Substitutions in a nanobody against an Anaeromonas spore coat protein

The target was a spore coat protein from Anaeromonas, or possibly one domain of it: MDILNRKEMDSQMLHFIDEQLQEELLMQKKYINYSNQLFDSELKDICISGSKKHKENYDSILNYLTAKEGS

The starting nanobody, numbered sequentially along its chain, was: QVQLQESGGGLVQAGGSLRLSCAASGNIGSIFFAGWYRQAPGKEREFVAGIGHFGRTLYADSVKGRFTISRDNAKNTVYLQMNSLKPEDTAVYYCAVIDLNRGSDPTASLYWGQGTQVTVSS

Predicted structure:
Amino acid sequence: MDILNRKEMDSQMLHFIDEQLQEELLMQKKYINYSNQLFDSELKDICISGSKKHKENYDSILNYLTAKEGS
Amino acid sequence: QVQLQESGGGLVQAGGSLRLSCAASGNIGSIFFAGWYRQAPGKEREFVAGIGHFGRTLYADSVKGRFTISRDNAKNTVYLQMNSLKPEDTAVYYCAVIDLNRGSDPTASLYWGQGTQVTVSS
Repeated sequence: MDILNRKEMDSQMLHFIDEQLQEELLMQKKYINYSNQLFDSELKDICISGSKKHKENYDSILNYLTAKEGS
Repeated sequence: QVQLQESGGGLVQAGGSLRLSCAASGNIGSIFFAGWYRQAPGKEREFVAGIGHFGRTLYADSVKGRFTISRDNAKNTVYLQMNSLKPEDTAVYYCAVIDLNRGSDPTASLYWGQGTQVTVSS
């Protein structure tokens, strides 16, 4: 028995996850833009680190979604 | 590997309240998504509520204004506060979590709990 029938059960979850994925991409880009506008090197590094975390989140979720598409 | 344990279900009178908990344990990275689903006898499973990484929430129309989802990242626990309960809320409630794991296998994985019974008597 497929638990909760992943093809049908996930339409609302997949839509919500897709919205969160787009938010991760937006945050990634925003932090890079902030870093380019700052003069303080320590603040720039904080923004670059934030962008990297959002990129890692984005990549991990995208890999999850693409692994599920083959069924 | 992540294990999910639901708790807080039980029998309650219509109009009453319950608070469900979903505690995540094991090799937890970062919870990207958490949600609650429910399935009543003879019915298809339905989405109840979800909360995302950025704190956004989504509710099924049938529970808006009565149920509140929240999370405690320090405890890796997700909550569903259920107020103004009705007999039609009677179901087994399941939590679902997408965890971001950045260790030696940096992936996102979906996990499901075993379910907790909620029974609302009139």

Every structure and effect described here was computed by prediction, and none was measured.

With Phe32→Leu + Phe33→Leu, the binder was predicted to grip the target worse than the starting design, the first incumbent. In CDR1, Phe32 had rested against target Gln20, Glu24 and Ile61, and Phe33 against target Met13 and Phe16. The variant could not be placed reliably. Leucine is hydrophobic but may have lacked the broad surface of one or both rings.

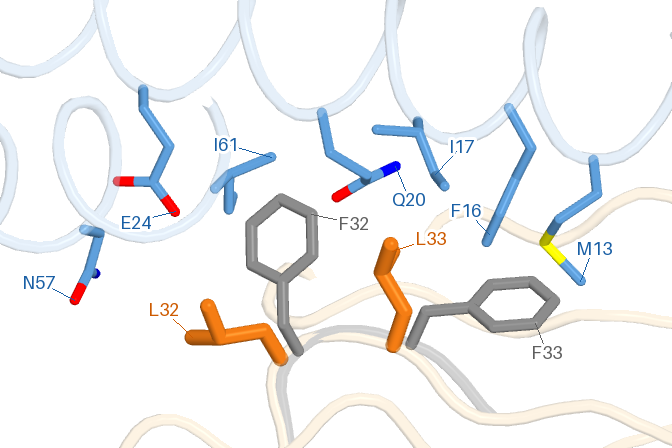
Phe32→Leu + Phe33→Leu near target Met13, Phe16, Gln20 and Ile61, with old side chains gray, new ones orange and target residues blue. The close-ups each come from a single predicted structure, whose polar contacts are dashed; only those that persist from model to model count as bonds in the text.

When Gly52→Ser + Phe54→Gly was applied, predicted binding went down. In CDR2, Gly52 had grazed target Phe16 and Gln20, while Phe54 had lain against target Glu23, Glu24, Met27 and His54. No dependable pose emerged, and the effects of adding one side chain and removing another could not be separated.

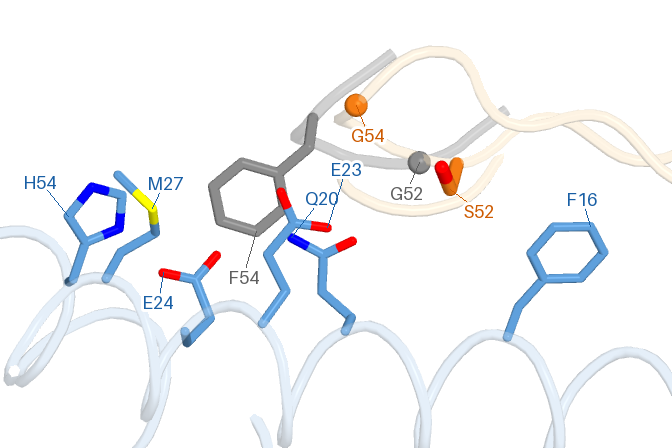
Gly52→Ser + Phe54→Gly with target Phe16, Glu23, Glu24 and Met27.

Introducing Gly52→Arg + Phe54→Arg brought a decline in modelled binding. Arginine could in principle have paired with target Glu23 or Glu24, which the binder's Phe54 had touched, but no convincing complex formed. Complementary charge was apparently not enough.

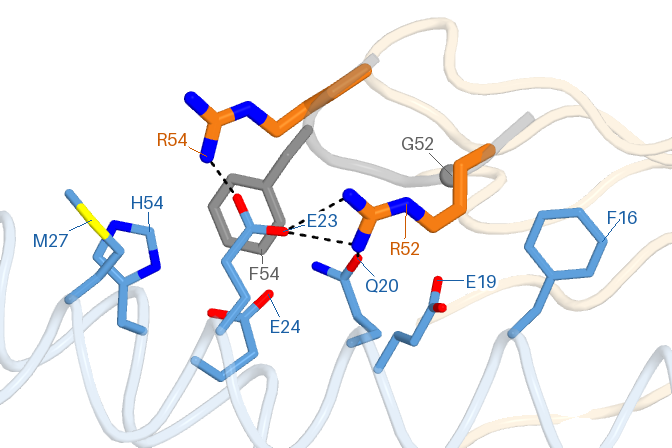
Gly52→Arg + Phe54→Arg with target Phe16, Glu19, Glu23 and Glu24.

With His53→Asn + Leu100→Met, the binder appeared in prediction to bind more tightly, and it became the incumbent. His53 had only skimmed the target, whereas Asn53 hydrogen-bonded to target Gln20. In CDR3, the flexible Met100 kept leucine's contacts with target Asn57 and Ile61. The pose also shifted: binder Tyr37 gained packing and a hydrogen bond with target Asp10, binder Phe54 left target Glu24 and Met27 and reached Glu19, and binder Phe32 lost target Glu24. Neither substitution could be credited alone.

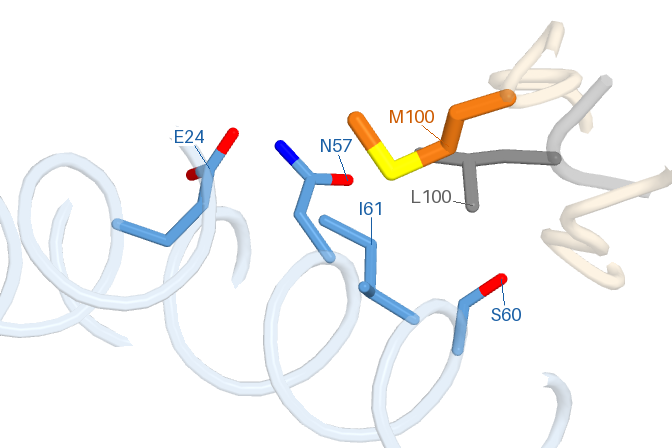
Leu100→Met with target Glu24, Asn57, Ser60 and Ile61.

For Gly50→Leu + Ile51→Pro + Ala108→Leu, the computed verdict was strongly destabilizing for binding. Binder Gly50 and Ile51 had brushed target Phe16, and Ala108 had touched target Tyr64 and made a backbone hydrogen bond to target Ser60. The variant's position was uncertain. Either leucine might have crowded the interface, or proline might have distorted the strand entering CDR2.

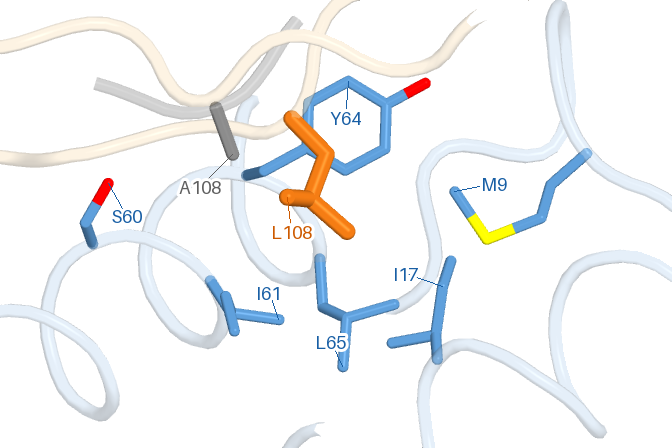
Ala108→Leu, laid onto the earlier design's pose, with target Ser60, Ile61 and Tyr64.

With Phe32→Leu + Arg56→Gln + Pro106→Tyr + Leu110→Tyr, the predicted grip was far worse. In the incumbent, Phe32 had met target Ile17, Gln20 and Ile61, and Arg56 target Phe16. Pro106 had engaged target Glu56 and Ser60, and Leu110 target Glu8, Met13 and Tyr64. With so much altered and no trustworthy pose, the cause remained open.

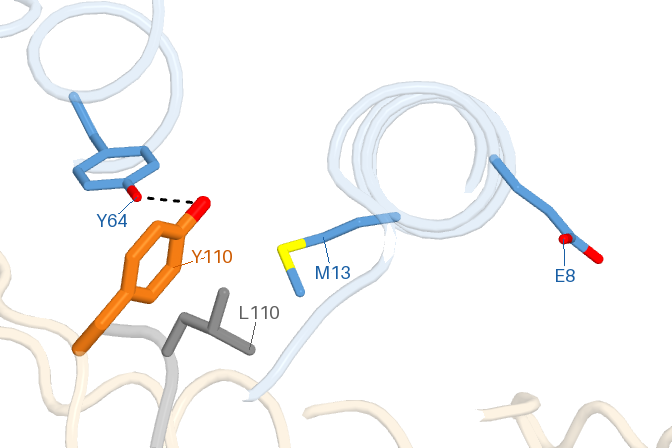
Leu110→Tyr with target Glu8, Met13 and Tyr64.

When Ile51→Leu + Phe54→Ser + Leu58→Met + Ala108→Val was applied, predicted binding went up, and all four substitutions were carried forward. Ser54 replaced ring packing against target Glu19 and Glu23 with a hydrogen bond to Glu19, plausibly a better match for an acidic surface. Val108 lay against target Ser60, Ile61 and Tyr64, packing more widely than alanine but without its backbone bond. Met58 retained target Gln12, His15 and Phe16, and Leu51 still only grazed that phenylalanine. The set prevailed despite losing hydrogen bonds from binder Asn53 to target Gln20 and binder Thr107 to target Ser60, and a salt bridge from binder Arg102 to target Glu24.

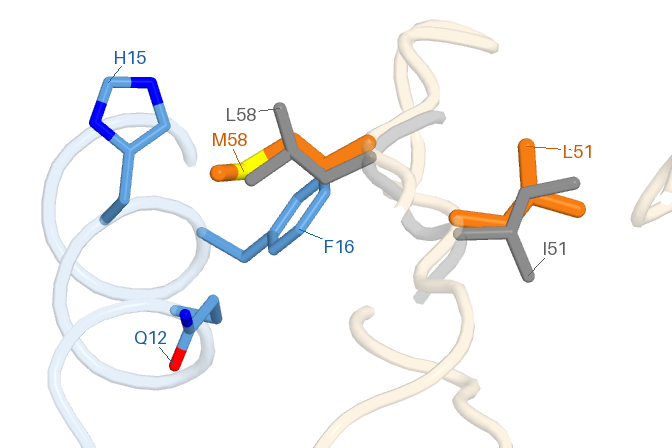
Leu58→Met + Ile51→Leu with target Gln12, His15 and Phe16.

Introducing Phe33→Ile alone brought a steep decline in modelled binding. The ring had packed against target Met13 and Phe16, and without it the binder found no reliable placement. Because isoleucine is also hydrophobic, this trial suggested that the patch favored a flat aromatic face, a common partner for both methionine and phenylalanine.

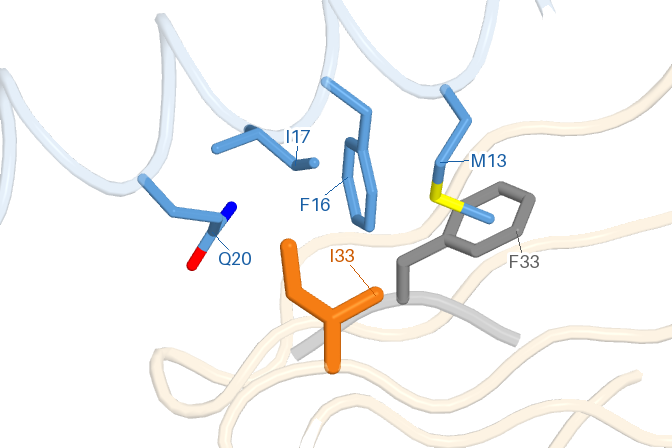
Phe33→Ile with target Met13, Phe16, Ile17 and Gln20.

With Phe32→Ile + Phe33→Arg + Leu51→Phe + Arg56→Lys, the modelled binder appeared to bind far less tightly. The set removed both CDR1 rings, enlarged a residue beside target Phe16 and replaced the arginine lying against target Glu19. No pose was dependable. Putting a charge against target Met13 and Phe16 was a likely, though unisolated, cost.

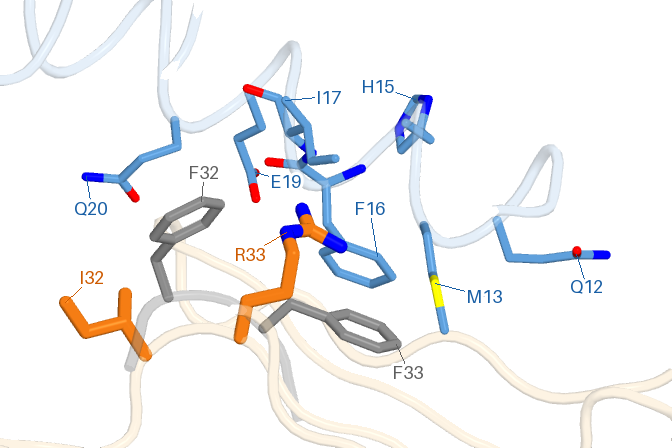
Phe33→Arg + Phe32→Ile, laid onto the earlier design's pose, with target Met13, Phe16, Ile17 and Gln20.

Phe33→Val + Pro106→Tyr was computed to be strongly destabilizing for binding. Pro106 had made a backbone hydrogen bond to target Ser60, whose fate the uncertain pose concealed. Since isoleucine alone had fared so poorly at binder position 33, the still smaller valine could have accounted for the loss.

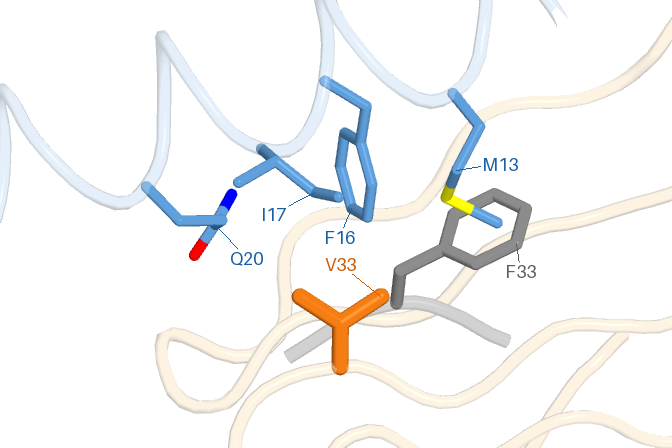
Phe33→Val with target Met13, Phe16, Ile17 and Gln20.

With Ser104→Arg, the binder was predicted to grip about the same, and the incumbent stayed. Neither side chain made a lasting contact with the target, which probably explained why this CDR3 position tolerated added size and charge.

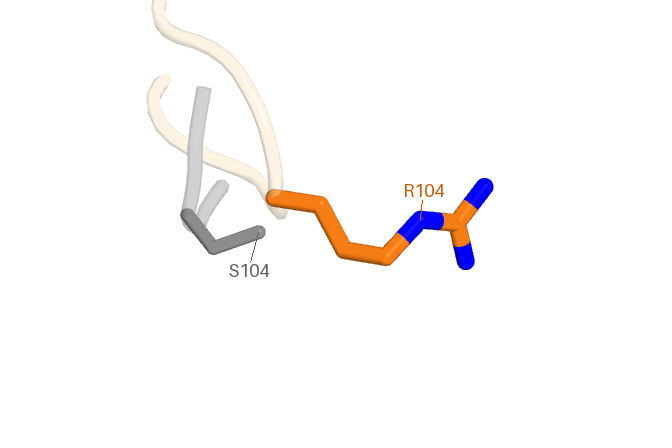
Ser104→Arg, with no target residue near enough to be drawn.

When Phe32→Asn + Leu51→Arg was applied, predicted binding fell sharply. A small amide replaced the ring that had covered target Ile17, Gln20 and Ile61, and a charge replaced the leucine near target Phe16. The complex was left ill-defined. Lost hydrophobic cover and disturbed packing within the nanobody were both possible causes.

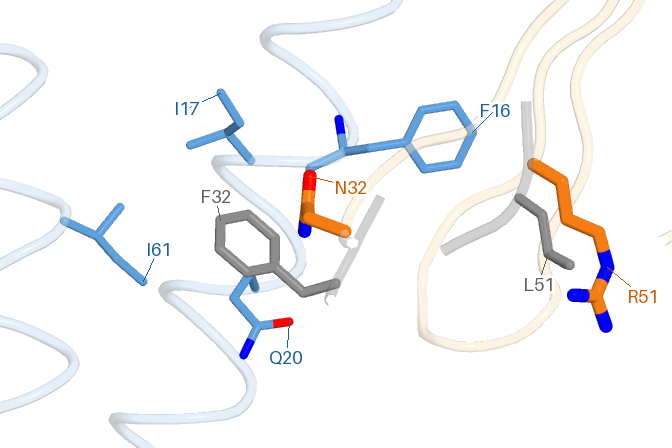
Phe32→Asn + Leu51→Arg with target Phe16, Ile17, Gln20 and Ile61.

Introducing Gly52→Ala gave a decline in computed binding. Glycine had lightly touched target Phe16 and Glu19. The new methyl group packed against that phenylalanine, but binder Ser54 lost its hydrogen bond to target Glu19. The position seemed to have little room for a side chain, consistent with the earlier trials that put serine or arginine there.

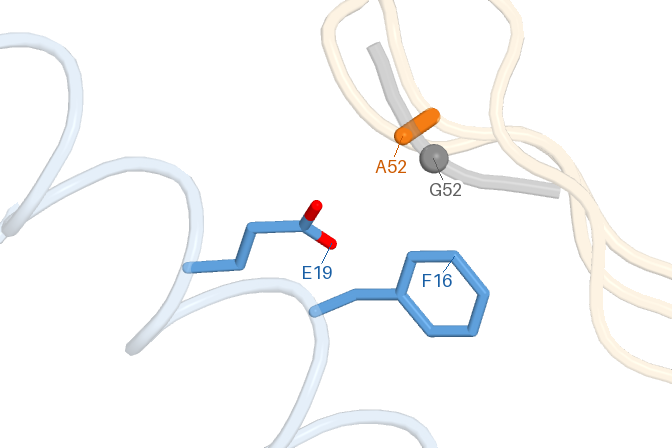
Gly52→Ala with target Phe16 and Glu19.

With Arg56→Ser, the binder appeared in prediction to bind more tightly, and the variant became the incumbent. Arginine had leaned against target Glu19 without forming a salt bridge, whereas serine hydrogen-bonded to it. A short, well-placed hydroxyl apparently served this carboxylate better than a long, flexible cation.

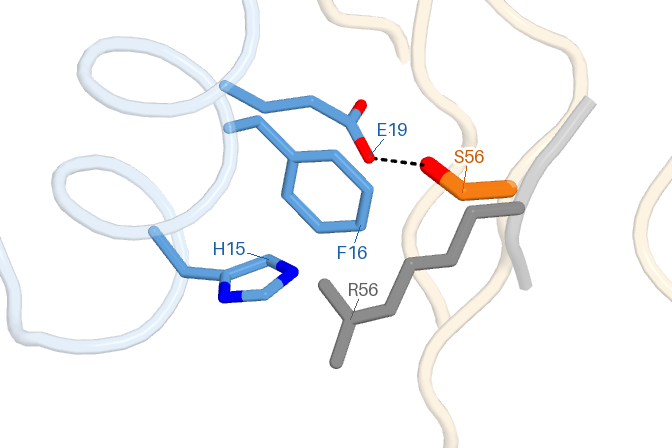
Arg56→Ser with target His15, Phe16 and Glu19.

For Gly50→Leu + Ser56→Tyr + Pro106→Gln + Val108→Leu, the predicted verdict was severely destabilizing for binding. Each substitution enlarged a binder residue facing the target: Gly50 by target Phe16, Ser56 bonded to target Glu19, and Pro106 and Val108 around target Ser60. Crowding was plausible, but no reliable structure showed where.

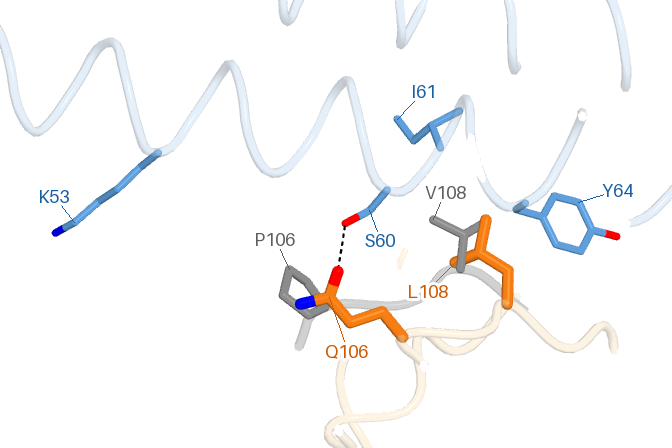
Val108→Leu + Pro106→Gln with target Lys53, Ser60, Ile61 and Tyr64.

With Gly50→Trp + Pro106→Thr, the modelled grip was far worse, and the binder's placement was doubtful. Tryptophan may not have fitted where glycine had skirted target Phe16. Removing proline may also have loosened the backbone that bonded to target Ser60.

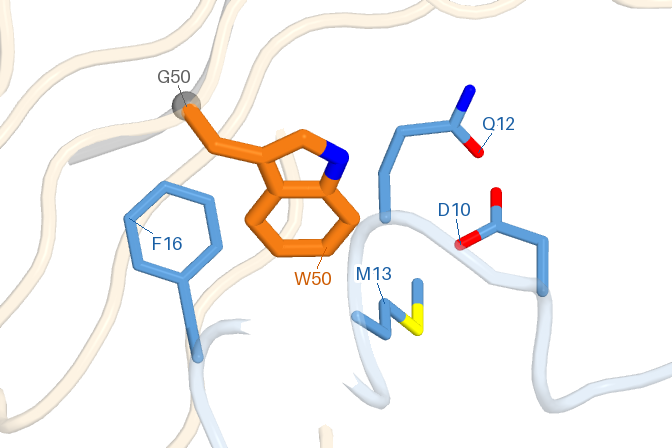
Gly50→Trp, laid onto the earlier design's pose, with target Asp10, Gln12, Met13 and Phe16.

When Ser30→Leu + Leu51→Ile + Asn101→Gly was applied, predicted binding rose, and the substitutions were kept. Leu30 grazed target Gln20 where serine had made no stable contact, the restored Ile51 still brushed target Phe16, and position 101 remained without a steady partner. The clearer gains lay elsewhere: binder Ile98 reached target Met13, binder Gly103 made a backbone hydrogen bond to target Lys53, and binder Pro106 packed against target Ser60. Glycine may have let CDR3 settle closer, although no trial isolated it.

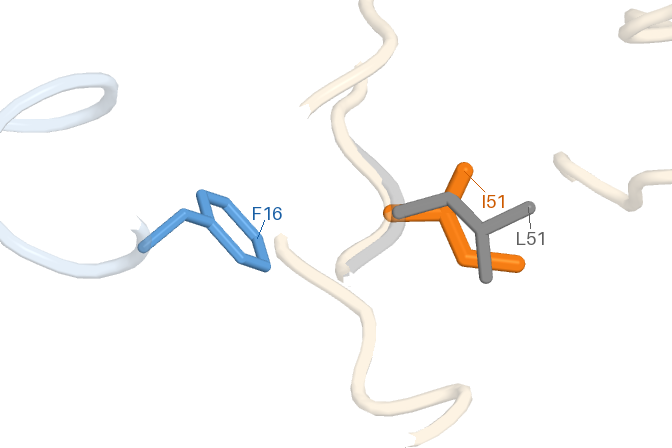
Leu51→Ile with target Phe16.

That variant was the best overall and was predicted to bind far better than the start, with a moderately confident interface. It carried Ser30→Leu + His53→Asn + Phe54→Ser + Arg56→Ser + Leu58→Met + Leu100→Met + Asn101→Gly + Ala108→Val.

Its sequence was: QVQLQESGGGLVQAGGSLRLSCAASGNIGLIFFAGWYRQAPGKEREFVAGIGNSGSTMYADSVKGRFTISRDNAKNTVYLQMNSLKPEDTAVYYCAVIDMGRGSDPTVSLYWGQGTQVTVSS

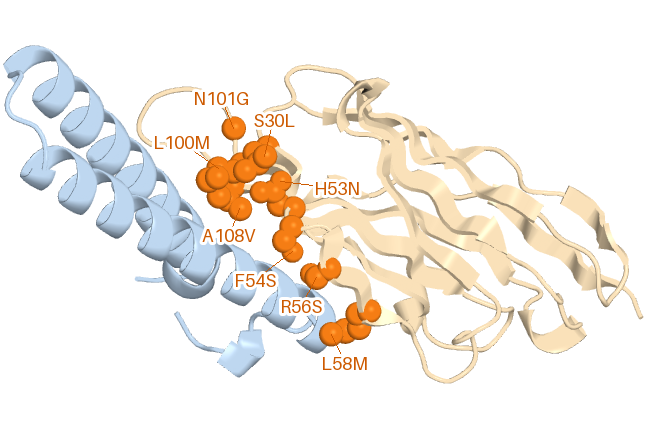
The whole final complex, with the target pale blue, the binder pale orange and side chains that differ from the start as orange spheres.

The predictions favored a binder that covered the target's hydrophobic helical surface with aromatic rings: Phe33 against target Met13 and Phe16 and, on less direct evidence, Phe32 against target Ile17, Gln20 and Ile61. Medium-sized nonpolar side chains extended that cover, with Met58 on target Phe16, Ile98 and Leu110 on target Met13, and Met100 and Val108 around target Ile61. Framework residues Tyr37, Phe47 and Trp112 met target Asp10, Gln12 and Met13, respectively. Target Glu19 was best served by small hydroxyl groups at binder positions 54 and 56, while the CDR3 backbone bonded to target Lys53 and Ser60.

The predictions disfavored replacing the binder's ring at position 33 or adding a side chain at Gly52. Bulk at binder Gly50, leucine at 108 and replacement of Phe32 or Pro106 also accompanied losses in predicted binding, but each was tested only alongside other substitutions.